The site on this DUF2237 domain-containing protein from Acinetobacter is made mostly of loops, gathered around a short strand and one end of a helix. Exposed backbone groups and charges lie beside aromatic and aliphatic side chains, so a binder has to replace the hydrogen bonds of displaced water while also covering greasy surface. The structures and binding effects here are model predictions, and experiments might show something different.

Target sequence: MSYHPDPELNRLNVLGGALASCCFDPITGYYRDGFCHTGYADVGLHTVCAQMTSEFLSFSQRVGNDLTTPLPEVGFAGLQPGDFWCICVTRWVEAYQHQVAPPVKIHACHESVLQFVELETLMEYAV

Starting nanobody, numbered sequentially along the chain rather than by an antibody scheme: QVQLQESGGGLVQAGGSLRLSCAASGSIFSINNMGWYRQAPGKEREFVATIASDGRTGYADSVKGRFTISRDNAKNTVYLQMNSLKPEDTAVYYCAVEYSYLGSDSPPVFYWGQGTQVTVSS

A model of the two together, with the target as the first chain:
Amino acid sequence: MSYHPDPELNRLNVLGGALASCCFDPITGYYRDGFCHTGYADVGLHTVCAQMTSEFLSFSQRVGNDLTTPLPEVGFAGLQPGDFWCICVTRWVEAYQHQVAPPVKIHACHESVLQFVELETLMEYAV
Amino acid sequence: QVQLQESGGGLVQAGGSLRLSCAASGSIFSINNMGWYRQAPGKEREFVATIASDGRTGYADSVKGRFTISRDNAKNTVYLQMNSLKPEDTAVYYCAVEYSYLGSDSPPVFYWGQGTQVTVSS
């Protein structure tokens, strides 16, 4: 299945450069192309390329965002600490407010993240 | 499993209107996103419109102002009102339903309908 990105949204990262890939194995991104870009269909705004930690994964499961249980029907094996994944910006903010925000691959975070998070704050989590 | 049944396609003259419907059934409790995609011969499938469970909508630029998406959450049914149709709207229109089993960041599971043909004659 192919998606066409929303033409009104660009592929710039939070630093103003070209959006870097987040991860291809496991393949991530709302559009399943390895990039944390977004469009009209992506109402969750999966724009933060986050590196999974044990703390974030446990927190996420507790708040109804289970990323560890496999979904074989879509080829999702579940995430482990160290994996990169495009997550909803509001889920990153939620984790930040609970002091368990995961590190981010700053060049792979879409510029729209800045509508929710100050760049200085996000840079504190850059890997 | 989710089953999708589309209806409302057909042949219409340019400037005319059609209303597409798609009902989702099966073992699902909530559907995050319902939408329409289309594929013309020799082209890749393209996004048309989407509607979230809370009513937020999105449209491809090529259909903005002419197409209106709506949904009936009680019936798990999505509609596409297509007005001011043009020959370039000719395509097979696919209903799509996005369901997330494990939370908002798990990969979505997309269910697709079989498609309904829309043909706009000039």
């Amino acid at each position: 299945m192919s998606y066409h990105p929303d033409p009104e949204l660009n592929r710039l990262n939070v630093l103003g450069g070209a959006l870097a890939s987040c991860c291809f194995d496991p393949i991530t991104g709302y559009y399943r192309d390895g990039f944390c870009h977004t469009g009209y269909a992506d109402v969750g705004l999966h724009t933060v390329c986050a590196q999974m930690t044990s703390e974030f994964l446990s927190f996420s499961q507790r708040v109804g965002n289970d990323l560890t249980t496999p979904l074989p029907e879509v080829g999702f094996a579940g995430l482990q600490p160290g994996d990169f994944w495009c997550i909803c910006v509001t889920r990153w903010v939620e984790a930040y407010q609970h002091q368990v925000a995961p590190p981010v691959k700053i060049h792979a975070c879409h510029e729209s993240v800045l509508q929710f998070v100050e760049l200085e704050t996000l840079m504190e989590y850059a890997v | 499993q989710v089953q999708l049944q589309e209806s409302g396609g057909g042949l219409v003259q340019a400037g005319g209107s059609l209303r597409l419907s798609c009902a989702a059934s099966g073992s699902i409790f909530s559907i995050n996103n319902m939408g329409w995609y289309r594929q013309a011969p020799g082209k890749e499938r393209e996004f048309v419109a989407t509607i979230a469970s809370d009513g937020r909508t999105g449209y491809a630029d090529s259909v903005k102002g002419r197409f209106t998406i709506s949904r009936d959450n009680a019936k798990n049914t999505v509609y596409l009102q297509m007005n001011s149709l043009k020959p370039e709207d000719t395509a097979v229109y696919y209903c799509a339903v996005e369901y997330s089993y494990l939370g908002s960041d798990s990969p979505p599971v997309f269910y697709w309908g079989q498609g309904t043909q829309v043909t706009v004659s000039s």

CDR3 makes most of the starting contacts, running from the target's Y30 past its D66–L71 loop to the W85–C88 strand. CDR1, CDR2 and the framework meet the target's Y40, A41 and V43. Every replacement below is in the nanobody, and each design is built on the running best and compared with it.

G103H, in CDR3, is predicted to weaken binding. The glycine only grazes the target's G64 and N65, and with histidine the complex cannot be placed reliably. The loop may need glycine's small size or backbone freedom here.

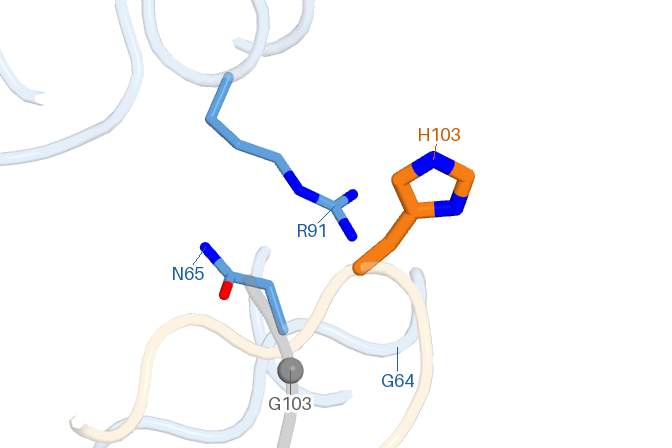
G103H laid onto the earlier pose near target G64, N65 and R91, with the old side chain gray, the new one orange and target residues blue, as in all close-ups. Dashes in these pictures mark polar contacts in a single prediction; the description keeps to bonds found in a majority of the models.

With N33T in CDR1, Y59V in CDR2 and S104Y in CDR3, predicted affinity is lower. N33 hydrogen-bonds to the target's A41 backbone, Y59 brushes its Y40, and S104 hydrogen-bonds to its H46, N65 and R91. Tyrosine could crowd that last spot, but no dependable pose emerges and the replacements cannot be separated.

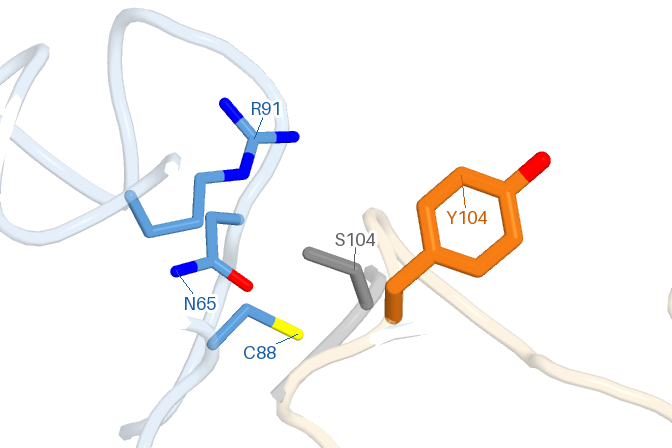
S104Y with target N65, C88 and R91.

V109S, in CDR3, is predicted to impair binding severely. Valine packs against the target's V74, whereas serine leaves the binding mode uncertain. A small hydroxyl probably cannot stand in for that hydrophobic contact.

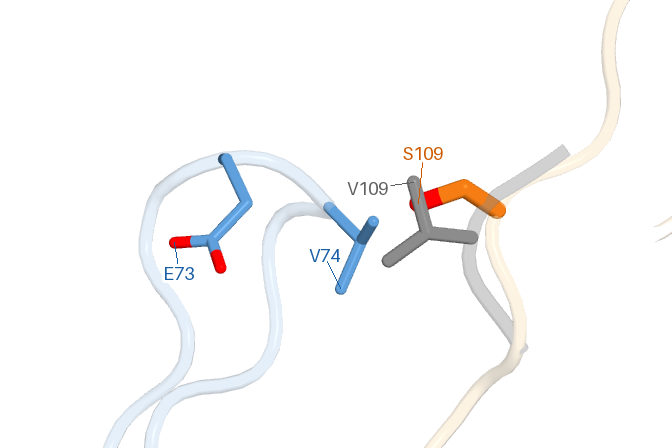
V109S with target E73 and V74.

For P107D, also in CDR3, the predicted effect is negative. Proline rests against the target's R32, F76 and W85, and the aspartate variant has no convincing pose. Despite the nearby arginine, a charge seems a poor exchange for a rigid ring against aromatics.

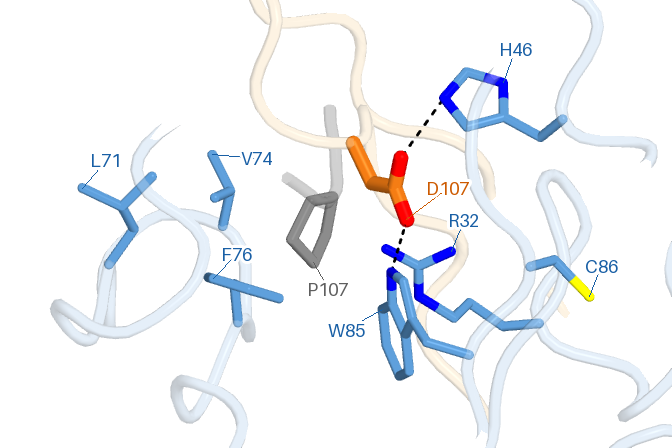
P107D with target residues including R32, F76 and W85.

L102G, in CDR3, is predicted to strengthen binding. Leucine's packing on the target's D66, T69 and L71 disappears, while the main-chain hydrogen bond with D66 survives. The contacts do not explain the gain, but they suggest the side chain is dispensable. This design becomes the running best.

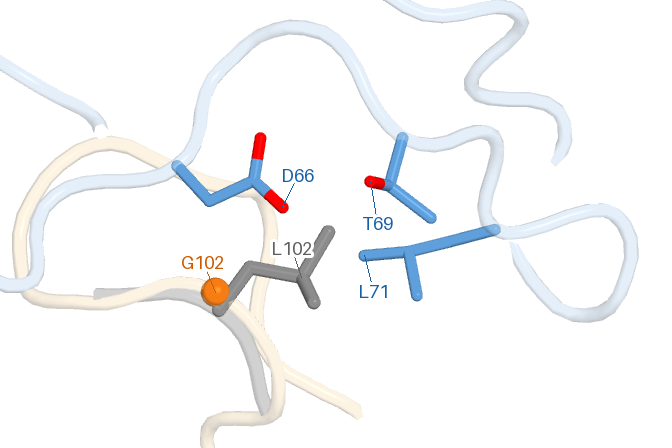
L102G with target D66, T69 and L71.

G102K, G103D and S104T together make predicted binding much weaker. These consecutive CDR3 residues carry hydrogen bonds to the target's D66, H46, N65 and R91, and the variant has no reliable pose. Added charges and branching may disturb the turn, though no single cause stands out.

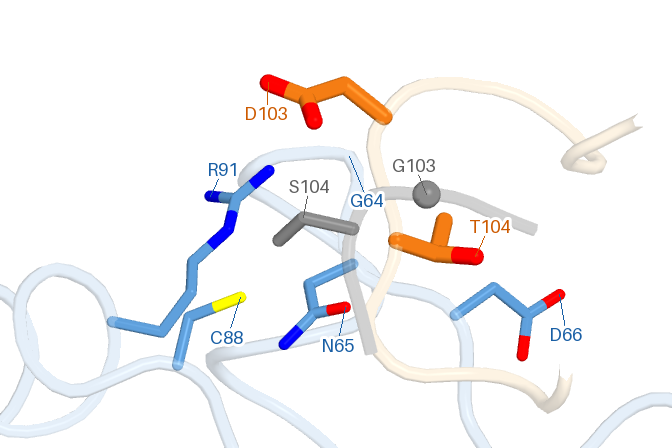
S104T and G103D with target G64, N65, D66, C88 and R91.

With Y101P in CDR3, predicted affinity is higher. Proline packs on the target's L71 just as tyrosine does, so the benefit may come from stiffening the loop in its bound shape. The replacement joins L102G in the running best.

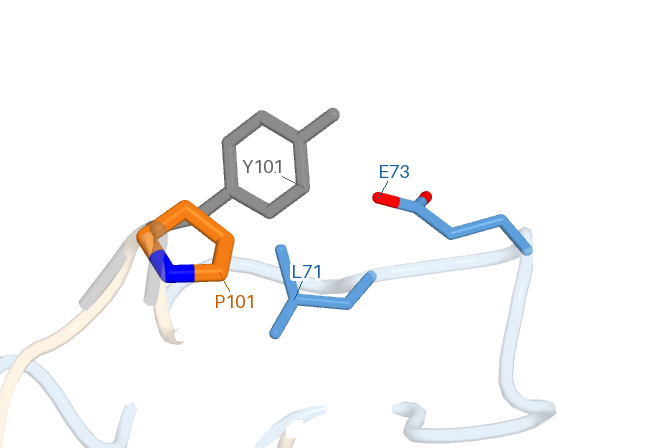
Y101P with target L71 and E73.

G102R leaves predicted binding essentially unchanged. Arginine keeps the main-chain bond with the target's D66, packs on D66, T69 and L71, and hydrogen-bonds to the P70 backbone. The cost of ordering a long side chain may offset these additions. Glycine stays.

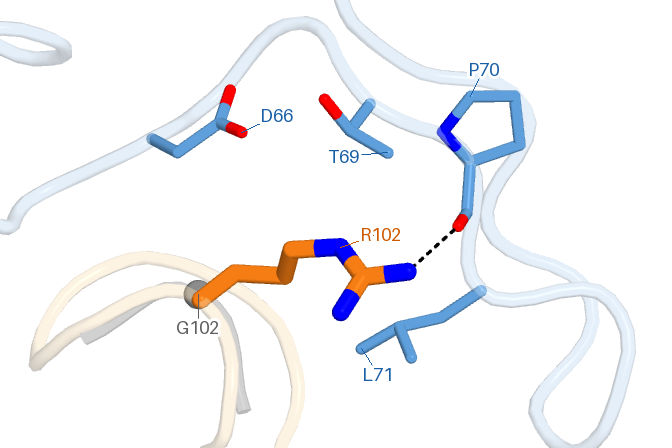
G102R with target D66, T69, P70 and L71.

For A96I, G103L and S106Q, all in CDR3, the predicted effect is strongly negative. Each starts with little or no contact and gains some: I96 packs on the target's Y3, the L103 backbone bonds to its R91, and Q106 reaches its L71 and D66 backbone. However, the nanobody's P101 leaves L71, G102 loses its bond with D66, and F47 leaves A41. The added bulk seems to shift the interface at the expense of established contacts.

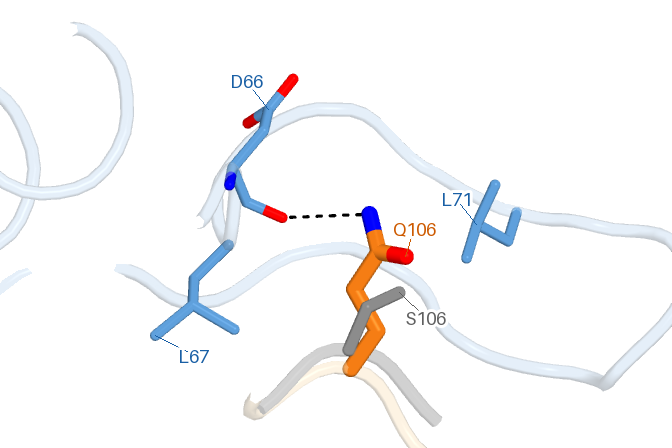
S106Q with target D66, L67 and L71.

S104N, D105L and V109I are predicted to weaken binding greatly. No trustworthy pose remains. D105 is a plausible source of trouble, since it nestles among the target's N65, L67, I87 and C88 and its carboxylate hydrogen-bonds to N65 and the C88 backbone. Leucine cannot make those side-chain bonds, but its effect is not isolated.

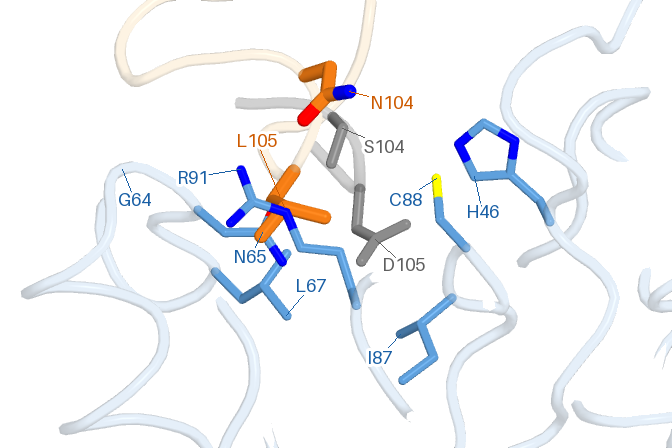
D105L and S104N laid onto the earlier pose, with target residues including N65, I87, C88 and R91.

S106Y alone makes predicted affinity far lower. Serine only skims the target's N65–L71 loop, while tyrosine packs on D66, L71 and F76 and bonds to the T69 and P70 backbones. These richer contacts do not account for the loss. Fitting the ring may strain the loops, which would also agree with the result for the glutamine-containing design.

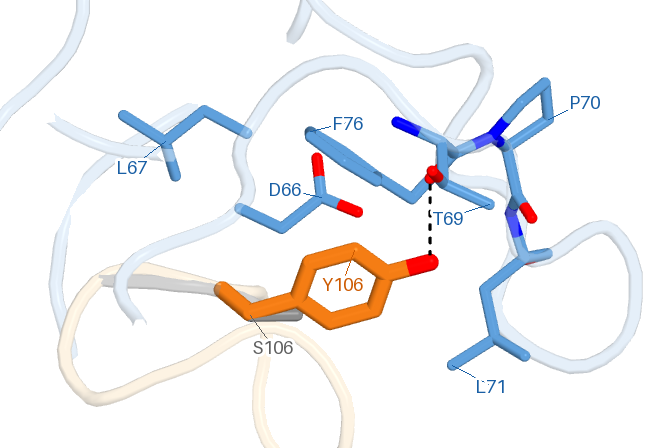
S106Y with target D66, L67, T69, P70, L71 and F76.

R56F in CDR2, with G103S and F110L in CDR3, is predicted to impair binding sharply. R56 donates a hydrogen bond to the target's V43 backbone, which a phenyl ring cannot do, and F110 packs on the target's Y3. With the pose now uncertain, any of the replacements could be responsible.

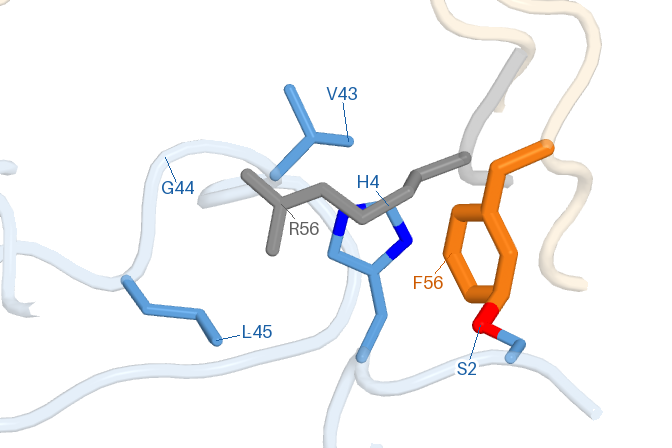
R56F with target S2, H4, V43, G44 and L45.

Predicted binding is much weaker with Y59N, G102V and D105G. The variant gives no clear binding mode. Y59 has only a glancing contact with the target's Y40, so losing the D105 side chain or branching the loop at 102 seems the likelier cause.

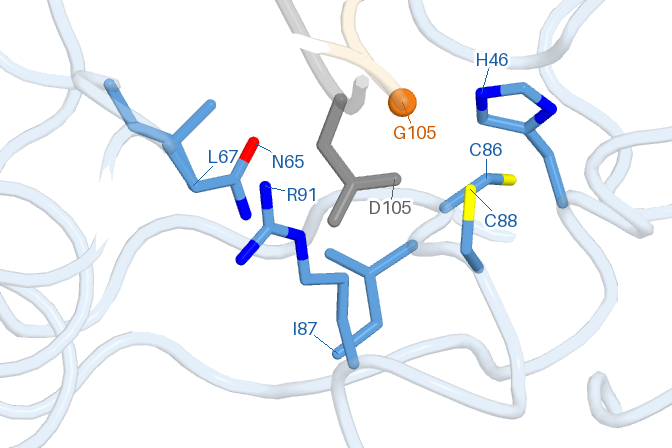
D105G laid onto the earlier pose, with target residues including N65, L67, I87 and C88.

I31N in CDR1, with V109I and F110W in CDR3, is predicted to improve binding. Position 31 has no consistent contact before or after. Valine at 109 by now only brushes the target's E73 and V74, and isoleucine packs on both. W110 gives up phenylalanine's contact with the target's Y3 and lightly touches its Y30, while framework K64 settles against the target's Y40. Fuller packing at 109 is a reasonable explanation, but the credit belongs to the set, and all three enter the running best.

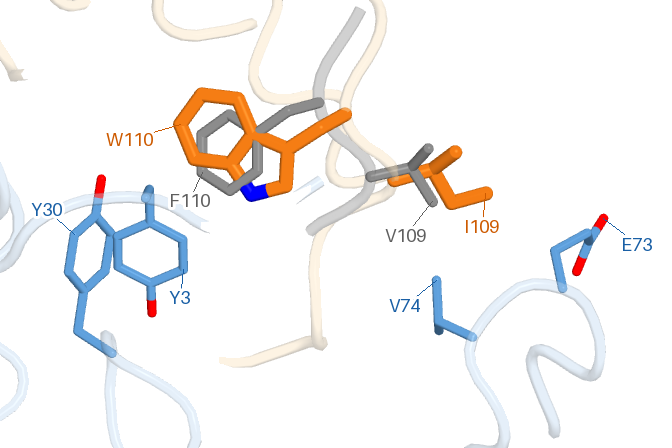
F110W and V109I with target Y3, Y30, E73 and V74.

G102S, S104D and P107T have a large negative predicted effect. No reliable pose is found. The design alters both the residues that hydrogen-bond to the target's N65, D66 and R91 and the proline lying on its F76 and W85, so either region could be at fault.

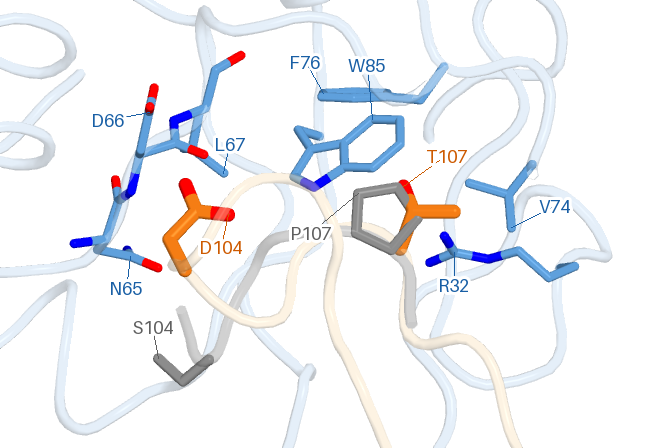
P107T and S104D laid onto the earlier pose, with target residues including N65, D66, F76 and W85.

With R56F, P101F and I109N, predicted affinity falls steeply. The binding mode is again unresolved. The set removes the donor to the target's V43 backbone, frees the backbone beside its L71 and puts a polar group by its V74. The last echoes V109S, although it is not tested alone.

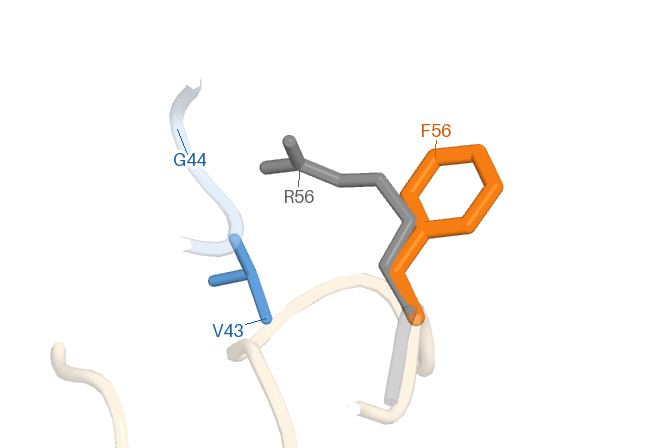
R56F laid onto the earlier pose, with target V43 and G44.

For I109L, the predicted effect is about neutral. Leucine packs on the target's E73 and V74 as isoleucine does, suggesting that hydrophobic bulk matters more than the branch point. Isoleucine is retained.

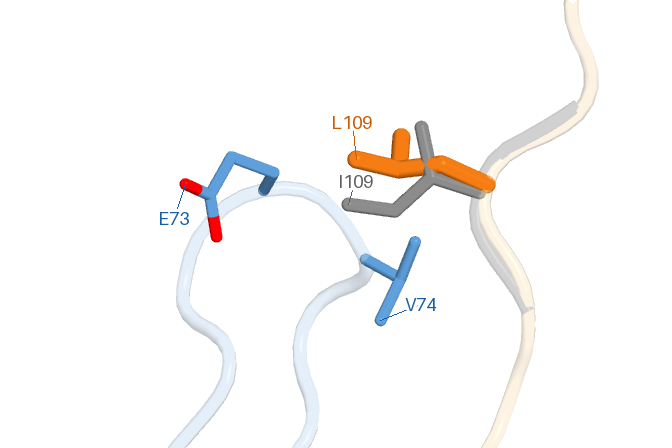
I109L with target E73 and V74.

The best design overall carries I31N, Y101P, L102G, V109I and F110W. Its modelled interface is confident, and its predicted binding is much stronger than that of the starting nanobody.

Final sequence: QVQLQESGGGLVQAGGSLRLSCAASGSIFSNNNMGWYRQAPGKEREFVATIASDGRTGYADSVKGRFTISRDNAKNTVYLQMNSLKPEDTAVYYCAVEYSPGGSDSPPIWYWGQGTQVTVSS

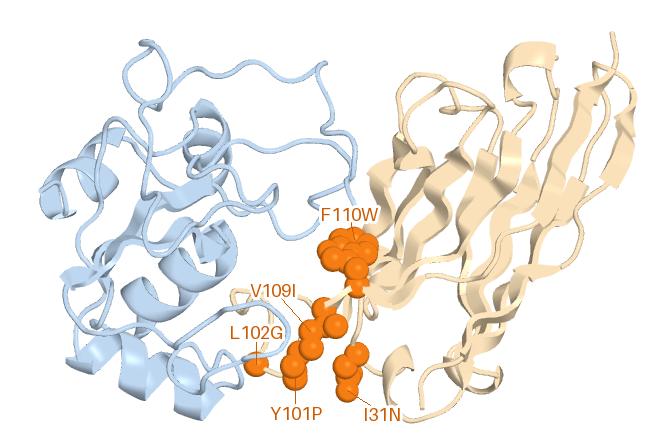
The final complex, with the target pale blue, the nanobody pale orange and side chains that differ from the start as orange spheres.

The predictions favor a compact CDR3 that meets this target largely through backbone hydrogen bonds. At its centre, S104 bonds to the target's H46, N65 and R91, and D105 to its N65, W85 and C88, though neither nanobody residue is ever replaced alone. Position 102 pairs with the target's D66 main chain and does equally well as glycine or arginine. Nonpolar side chains are favored on either side: proline at 101 against the target's L71, proline at 107 against its F76 and W85, and isoleucine or leucine at 109 against its E73 and V74.

Further out, the nanobody's E98 bonds to the target's Y30, R56 to its V43 backbone and K64 to its Y40, while F47 and T50 cover its A41. The nanobody's D61 lies near the target's E8, a pairing of like charges that remains untested. The predictions argue against enlarging G103 or S106, putting polar side chains at 107 or 109, and assuming that extra contacts mean a better fit.